Target: NAD-dependent epimerase/dehydratase family protein from Acinetobacter baumannii

Target sequence: MVNLNNAKKDNFSRKTILVTGAAGFIGSRLIVELLREGHQVIAALRNAATKKNKLLGFIATEGLVDPSISFVEYDLSRDFKLDSLLSDAQTKIHVIYHLAASFNWGISKAEAERTNIKSGLALIEWAATLKQLERFIWIGGDRVAAPPP

Starting binder sequence: SEEFRRYLMREFDDIMRELKEAMRRGIKLSEEEKSMLILQASGALLNLASNPELASQEELKQIFRELKQVAEQVGASKDVMRAINTLGRIFGLD

All structures and binding effects here are computed predictions, not experimental measurements.

## Design 1: position 7

With methionine in place of the binder's Tyr7, predicted binding is reduced. The tyrosine, on helix 1, hydrogen-bonds to the backbone of target Ala145 and rests against Pro147 and Pro148. Methionine has neither ring nor hydroxyl and makes no lasting contact. The starting binder remains the parent sequence.

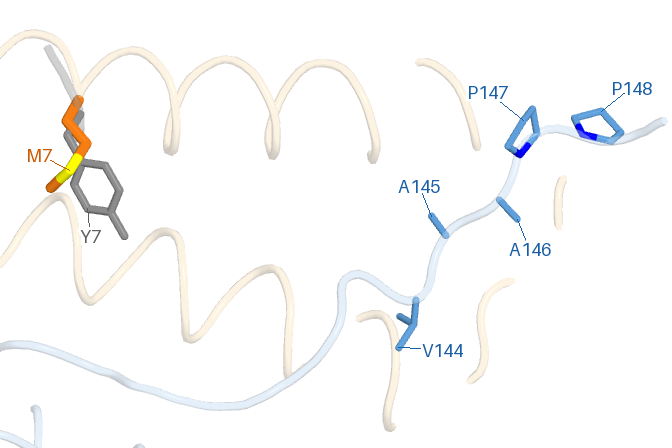
Methionine (orange) in place of Tyr7 (gray), with target Ala145, Pro147 and Pro148 (blue). Here and below, any dashes link polar atoms that lie close in one sampled model; a bond that most other predictions lack is treated as absent in the text.

## Design 2: positions 4 and 39

Arginine in place of Phe4 and isoleucine in place of Leu39 give higher predicted affinity. On helix 1, arginine keeps phenylalanine's contact with target Arg135, despite the shared positive charge, and adds hydrogen bonds to the target backbone at Glu134 and Pro149. On helix 2, isoleucine retains target Ile117, Leu121 and Trp138 but gives up Gly120 and Ile124. The hydrogen bonds may explain the gain, although this design does not separate the replacements. Both are carried forward in the new parent sequence.

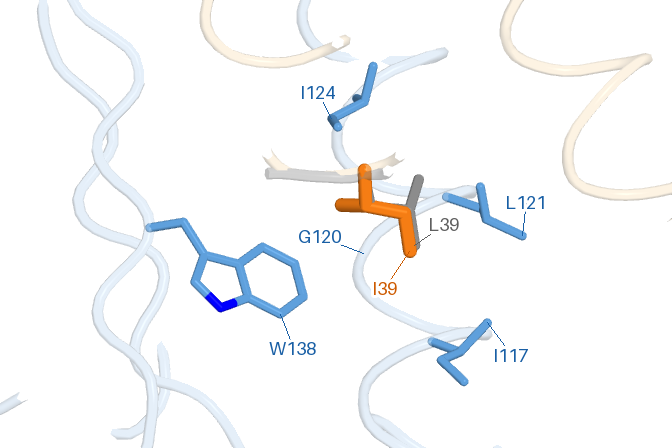
Isoleucine in place of Leu39, with target Ile117, Leu121, Ile124 and Trp138.

## Design 3: positions 4 and 50

Tryptophan in place of Arg4, with valine in place of Ser50, leaves predicted binding essentially unchanged. Tryptophan lies against target Arg135 without arginine's backbone hydrogen bonds. On helix 2, serine only grazes target Leu133, whereas valine meets both Leu133 and Glu134. Binder Leu46 and Asn51 lose some packing. Gains and losses may cancel, and neither replacement is kept.

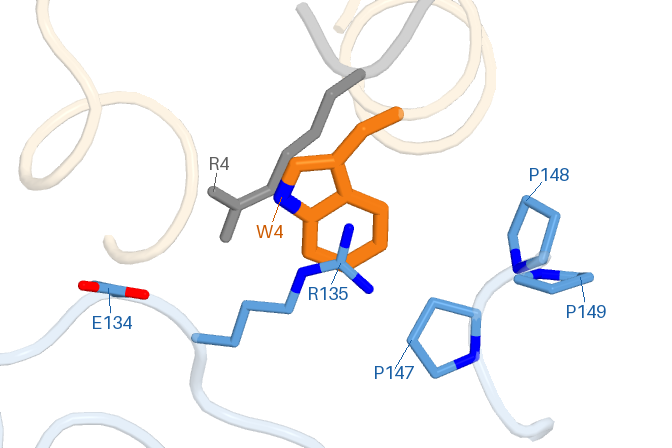
Tryptophan in place of Arg4, with target Glu134, Arg135 and Pro149.

## Design 4: positions 42 and 83

Tryptophan in place of Ser42 and aspartate in place of Ala83 make predicted affinity much lower. In the parent sequence, Ser42 on helix 2 brushes target Ile124, and Ala83 on helix 4 sits against target Glu125. The variant cannot be placed reliably on the target. Crowding by tryptophan and repulsion between aspartate and Glu125 are both plausible causes.

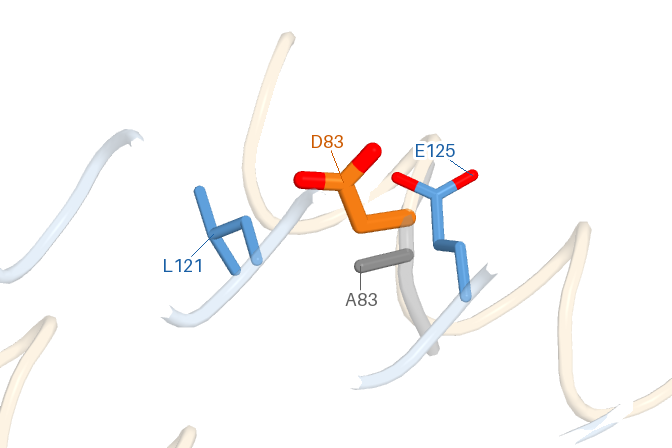
Aspartate in place of Ala83, overlaid on the parent's pose, with target Leu121 and Glu125.

## Design 5: position 4

Methionine in place of Arg4 reduces predicted binding. It still touches target Arg135, but its side chain cannot donate hydrogen bonds to the backbone of Glu134 and Pro149. That loss seems to outweigh new contacts elsewhere, of binder Met36 with target Asn116 and binder Gln40 with target Arg143.

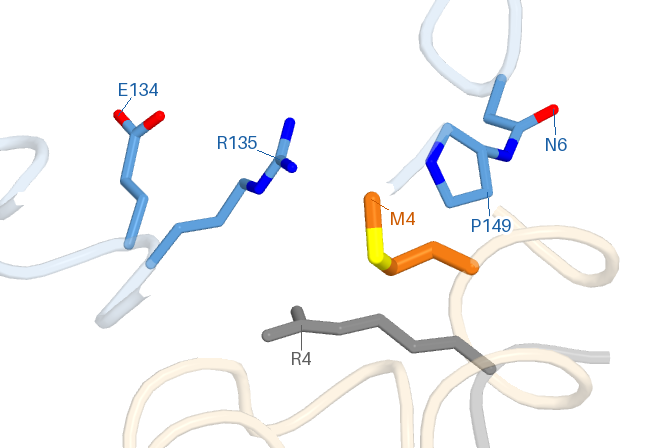
Methionine in place of Arg4, with target Glu134, Arg135 and Pro149.

## Design 6: position 4

With tyrosine in place of Arg4, predicted affinity is lower. The ring contacts target Arg135 and Pro148, but the backbone hydrogen bonds disappear. Arginine's long reach and donor groups probably suit this exposed backbone. Tryptophan holds level without those bonds in design 3, though it has a second replacement alongside it. Arg4 stays.

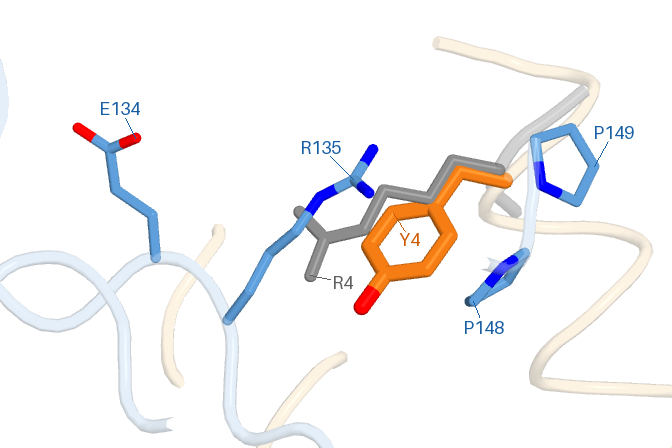
Tyrosine in place of Arg4, with target Glu134, Arg135, Pro148 and Pro149.

## Design 7: positions 46 and 50

Asparagine in place of Leu46 and lysine in place of Ser50 sharply reduce predicted binding. Leu46, on helix 2, fills a nonpolar patch formed by target Ala127, Ala128, Leu133 and Phe136, which polar asparagine only skims. Lysine adds hydrogen bonds to the target backbone at Ala128 and Leu130, while binder Thr86 loses its bond to target Glu125. Vacating the patch is a likely cause, but lysine may contribute too.

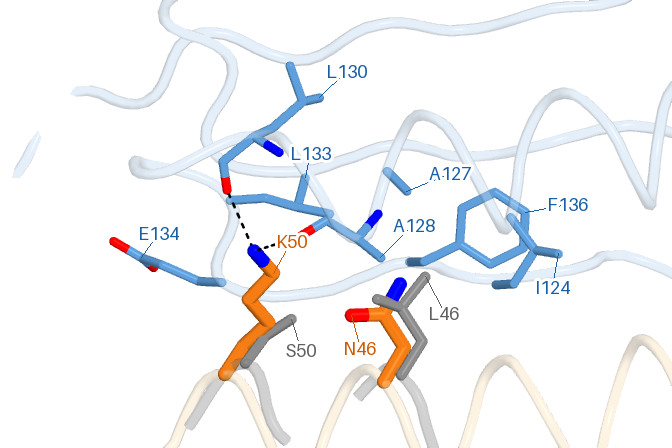
Asparagine in place of Leu46 and lysine in place of Ser50, with target Ala127, Ala128, Leu130, Leu133 and Phe136.

## Design 8: position 83

For tyrosine in place of Ala83, predicted affinity is far lower. No dependable model of the complex emerges, so the new contacts are unknown. Alanine lies close against the target helix at Glu125, and this result, together with design 4, suggests little room for anything larger.

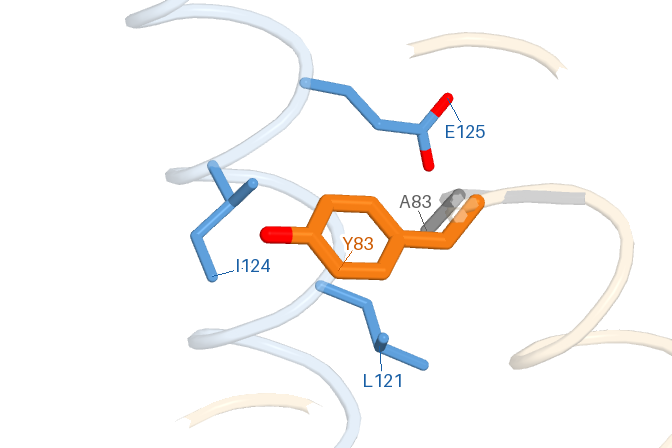
Tyrosine in place of Ala83, overlaid on the parent's pose, with target Leu121, Ile124 and Glu125.

## Design 9: positions 32 and 36

With aspartate in place of Glu32 and serine in place of Met36, both on helix 2, predicted binding is greatly reduced. Aspartate keeps contact with target Ile117 and loses its packing against Glu113, yet stays near that like charge. Methionine covers target Ile117 and Trp138, whereas serine scarcely reaches Ile117. Lost hydrophobic cover could explain the drop, though neither replacement is tested alone.

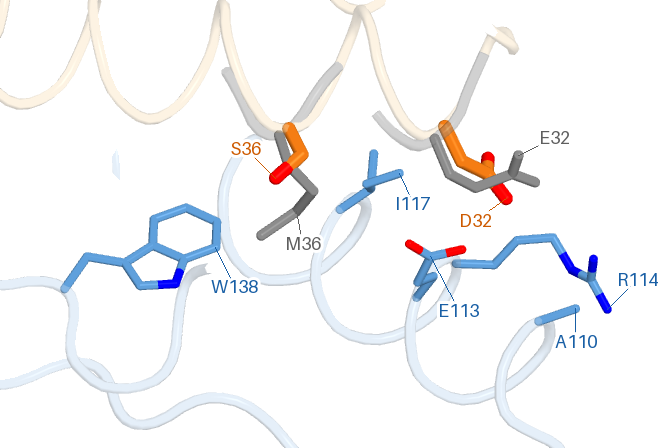
Aspartate in place of Glu32 and serine in place of Met36, with target Glu113, Ile117 and Trp138.

## Design 10: position 7

Methionine in place of Tyr7, now in the parent sequence carrying Arg4 and Ile39, leaves predicted binding about the same. Methionine again finds no stable partner. Here, however, the tyrosine only leans on target Pro148 and Pro149, with no hydrogen bond to Ala145, which may be why removing it costs less than in design 1. Tyr7 is retained.

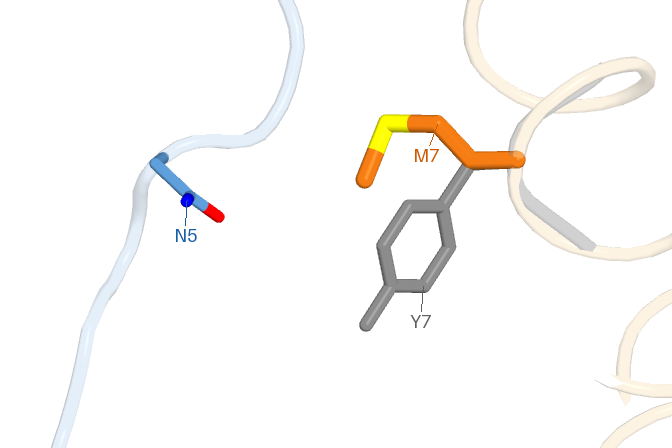
Methionine in place of Tyr7, with the parent overlaid on the new pose and target Asn5 shown.

## Design 11: position 46

Methionine in place of Leu46 gives much lower predicted affinity. It reaches the same target residues, Ala127, Ala128, Leu133 and Phe136, and adds Ile124, so the contacts do not explain the result. Branched leucine may fit more snugly, or flexible methionine may cost more to hold still.

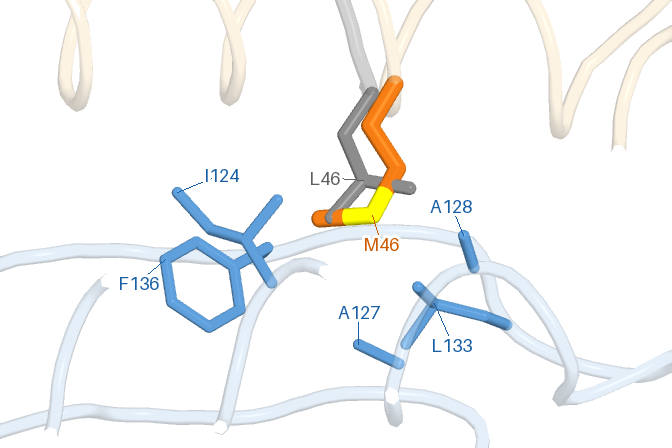
Methionine in place of Leu46, with target Ile124, Ala127, Ala128, Leu133 and Phe136.

## Design 12: position 43

With isoleucine in place of Gly43, predicted binding is improved. Glycine, on helix 2, has no side chain and hardly meets target Ile124 and Phe136. Isoleucine nestles against both and against Trp138, apparently filling a hydrophobic gap; it may also steady the helix. Elsewhere, binder Glu32 gains contact with target Arg114, and binder Asn47 loses packing against Phe136. This design becomes the parent sequence.

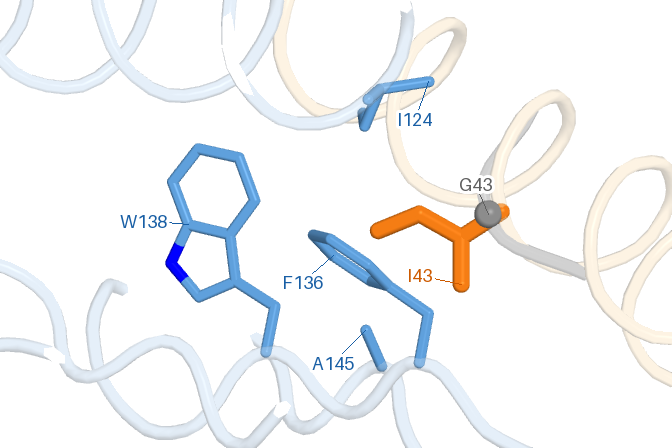
Isoleucine in place of Gly43, with target Ile124, Phe136 and Trp138.

## Design 13: positions 40 and 50

Asparagine in place of Gln40 and valine in place of Ser50 leave predicted affinity roughly unchanged. Position 40, on helix 2, trades a marginal contact with target Arg143 for one with Asp142. Valine again meets target Leu133 and Glu134, but packing is lost between binder Asn51 and Glu134, and between binder Leu87 and target Ile124. The exchange appears even, and the parent sequence stands.

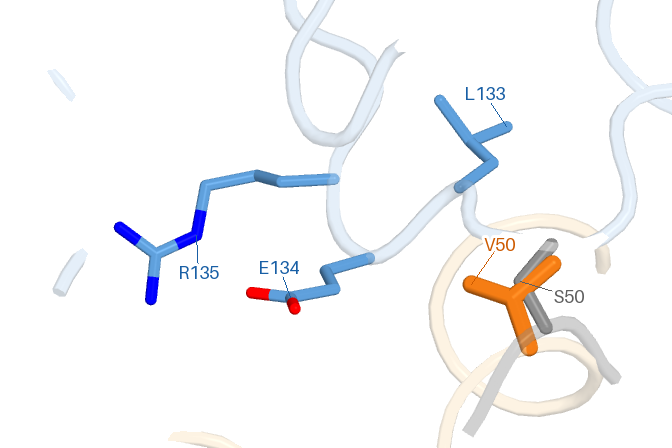
Valine in place of Ser50, with target Leu133, Glu134 and Arg135.

## Design 14: positions 47 and 51

With methionine in place of Asn47 and histidine in place of Asn51, predicted binding is strongly reduced. Asn47, on helix 2, hydrogen-bonds to the backbone of target Phe136; methionine exchanges that bond for packing against Leu133, Arg135 and Phe136. In the following loop, histidine preserves Asn51's bond to the backbone of target Glu134. Binder Arg4 and Glu32 also lose some packing. Leaving the target strand without its polar partner may be the main cost, but the replacements are not separated.

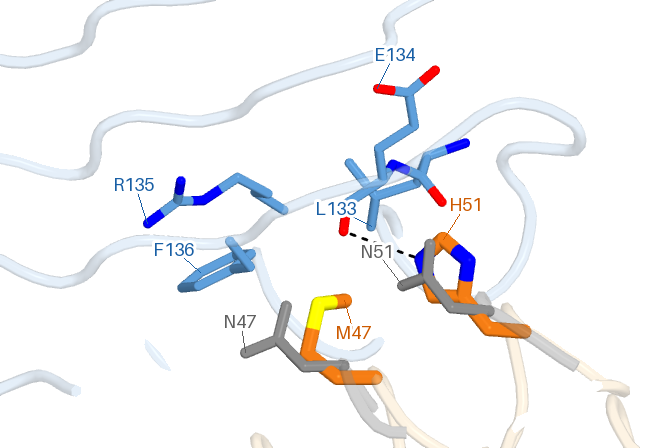
Methionine in place of Asn47 and histidine in place of Asn51, with target Leu133 through Phe136.

## Design 15: position 11

Arginine in place of Glu11 makes predicted affinity much lower. The glutamate, on helix 1, only just reaches target Arg143, and arginine has no persistent contact, so direct contacts explain little. Reversing the charge may turn a longer-range attraction to Arg143 into repulsion.

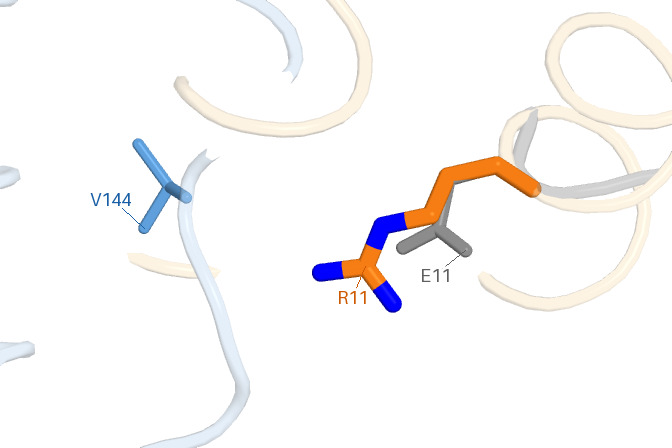
Arginine in place of Glu11, with the parent overlaid on the new pose and target Val144 shown.

## Design 16: positions 39 and 50

With leucine in place of Ile39 and valine in place of Ser50, predicted binding is effectively unchanged. Leucine keeps target Leu121 and Trp138 and swaps Ile117 for Gly120 and Ile124. Valine contacts target Leu133 and Glu134, while binder Asn51 and Leu87 again lose packing. Either isomer seems acceptable at position 39, and neither replacement is adopted.

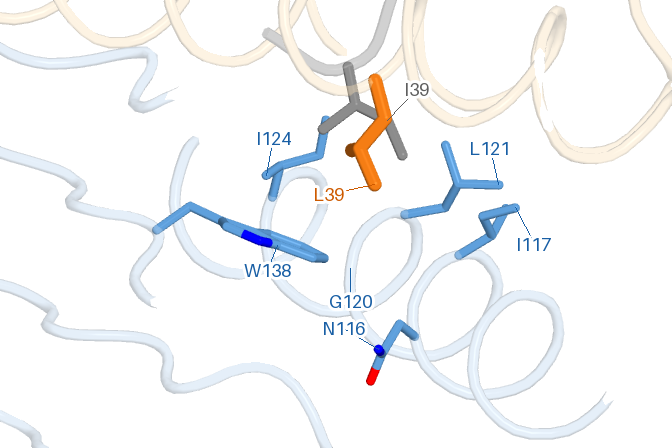
Leucine in place of Ile39, with target Ile117, Gly120, Leu121, Ile124 and Trp138.

## Design 17: positions 40 and 80

Tyrosine in place of Gln40 and tyrosine in place of Val80 greatly reduce predicted binding. In the parent sequence, Gln40 lightly touches target Arg143, and Val80 on helix 4 rests on target Leu121. The variant's placement is too uncertain to read contacts from. Either ring, or both, might crowd the interface.

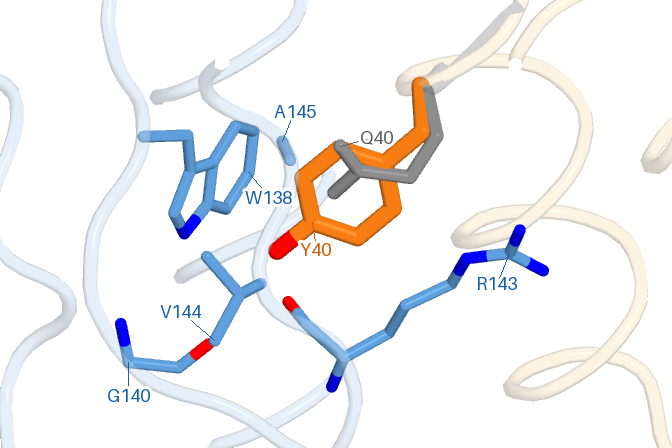
Tyrosine in place of Gln40, overlaid on the parent's pose, with target Trp138, Arg143 and Val144.

## Best design

Design 12 ranks best, with far higher predicted affinity than the starting binder and a confidently modelled interface. It carries arginine in place of Phe4, isoleucine in place of Leu39 and isoleucine in place of Gly43.

Final binder sequence: SEERRRYLMREFDDIMRELKEAMRRGIKLSEEEKSMLIIQASIALLNLASNPELASQEELKQIFRELKQVAEQVGASKDVMRAINTLGRIFGLD

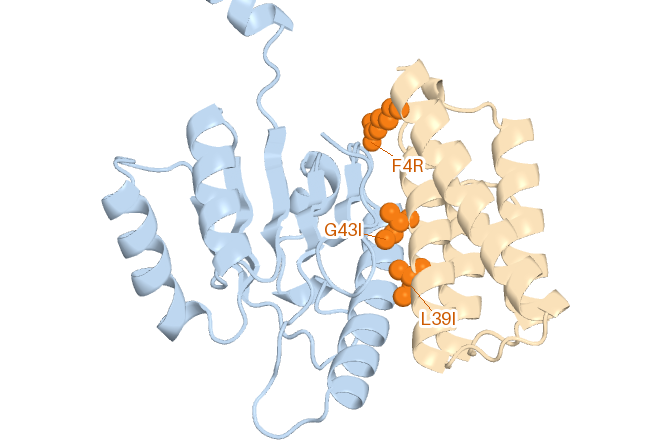
The whole complex, with the target pale blue, the binder pale orange, and binder Arg4, Ile39 and Ile43 as orange spheres.

## What the target wants

The predictions favor a hydrophobic stripe along binder helix 2, facing target Ile117, Leu121, Ile124, Leu133, Phe136 and Trp138. It consists of methionine at 36, isoleucine or leucine at 39, isoleucine rather than glycine at 43, and leucine at 46, where even methionine is a poor substitute.

Around that stripe, they favor side chains that hydrogen-bond to the target backbone at Glu134 and Phe136, as binder Arg4, Asn47 and Asn51 do. The best model also matches charges, with binder Glu11 and Glu18 near target Arg143, binder Glu32 paired with target Arg114, and binder Arg82 with target Glu125.

The predictions argue against a positive charge at binder position 11 and bulk at 83. Less certainly, since the evidence comes from paired replacements, they also disfavor small polar residues at 36 and 46, loss of the hydrogen bond at 47, and large rings at 40, 42 and 80.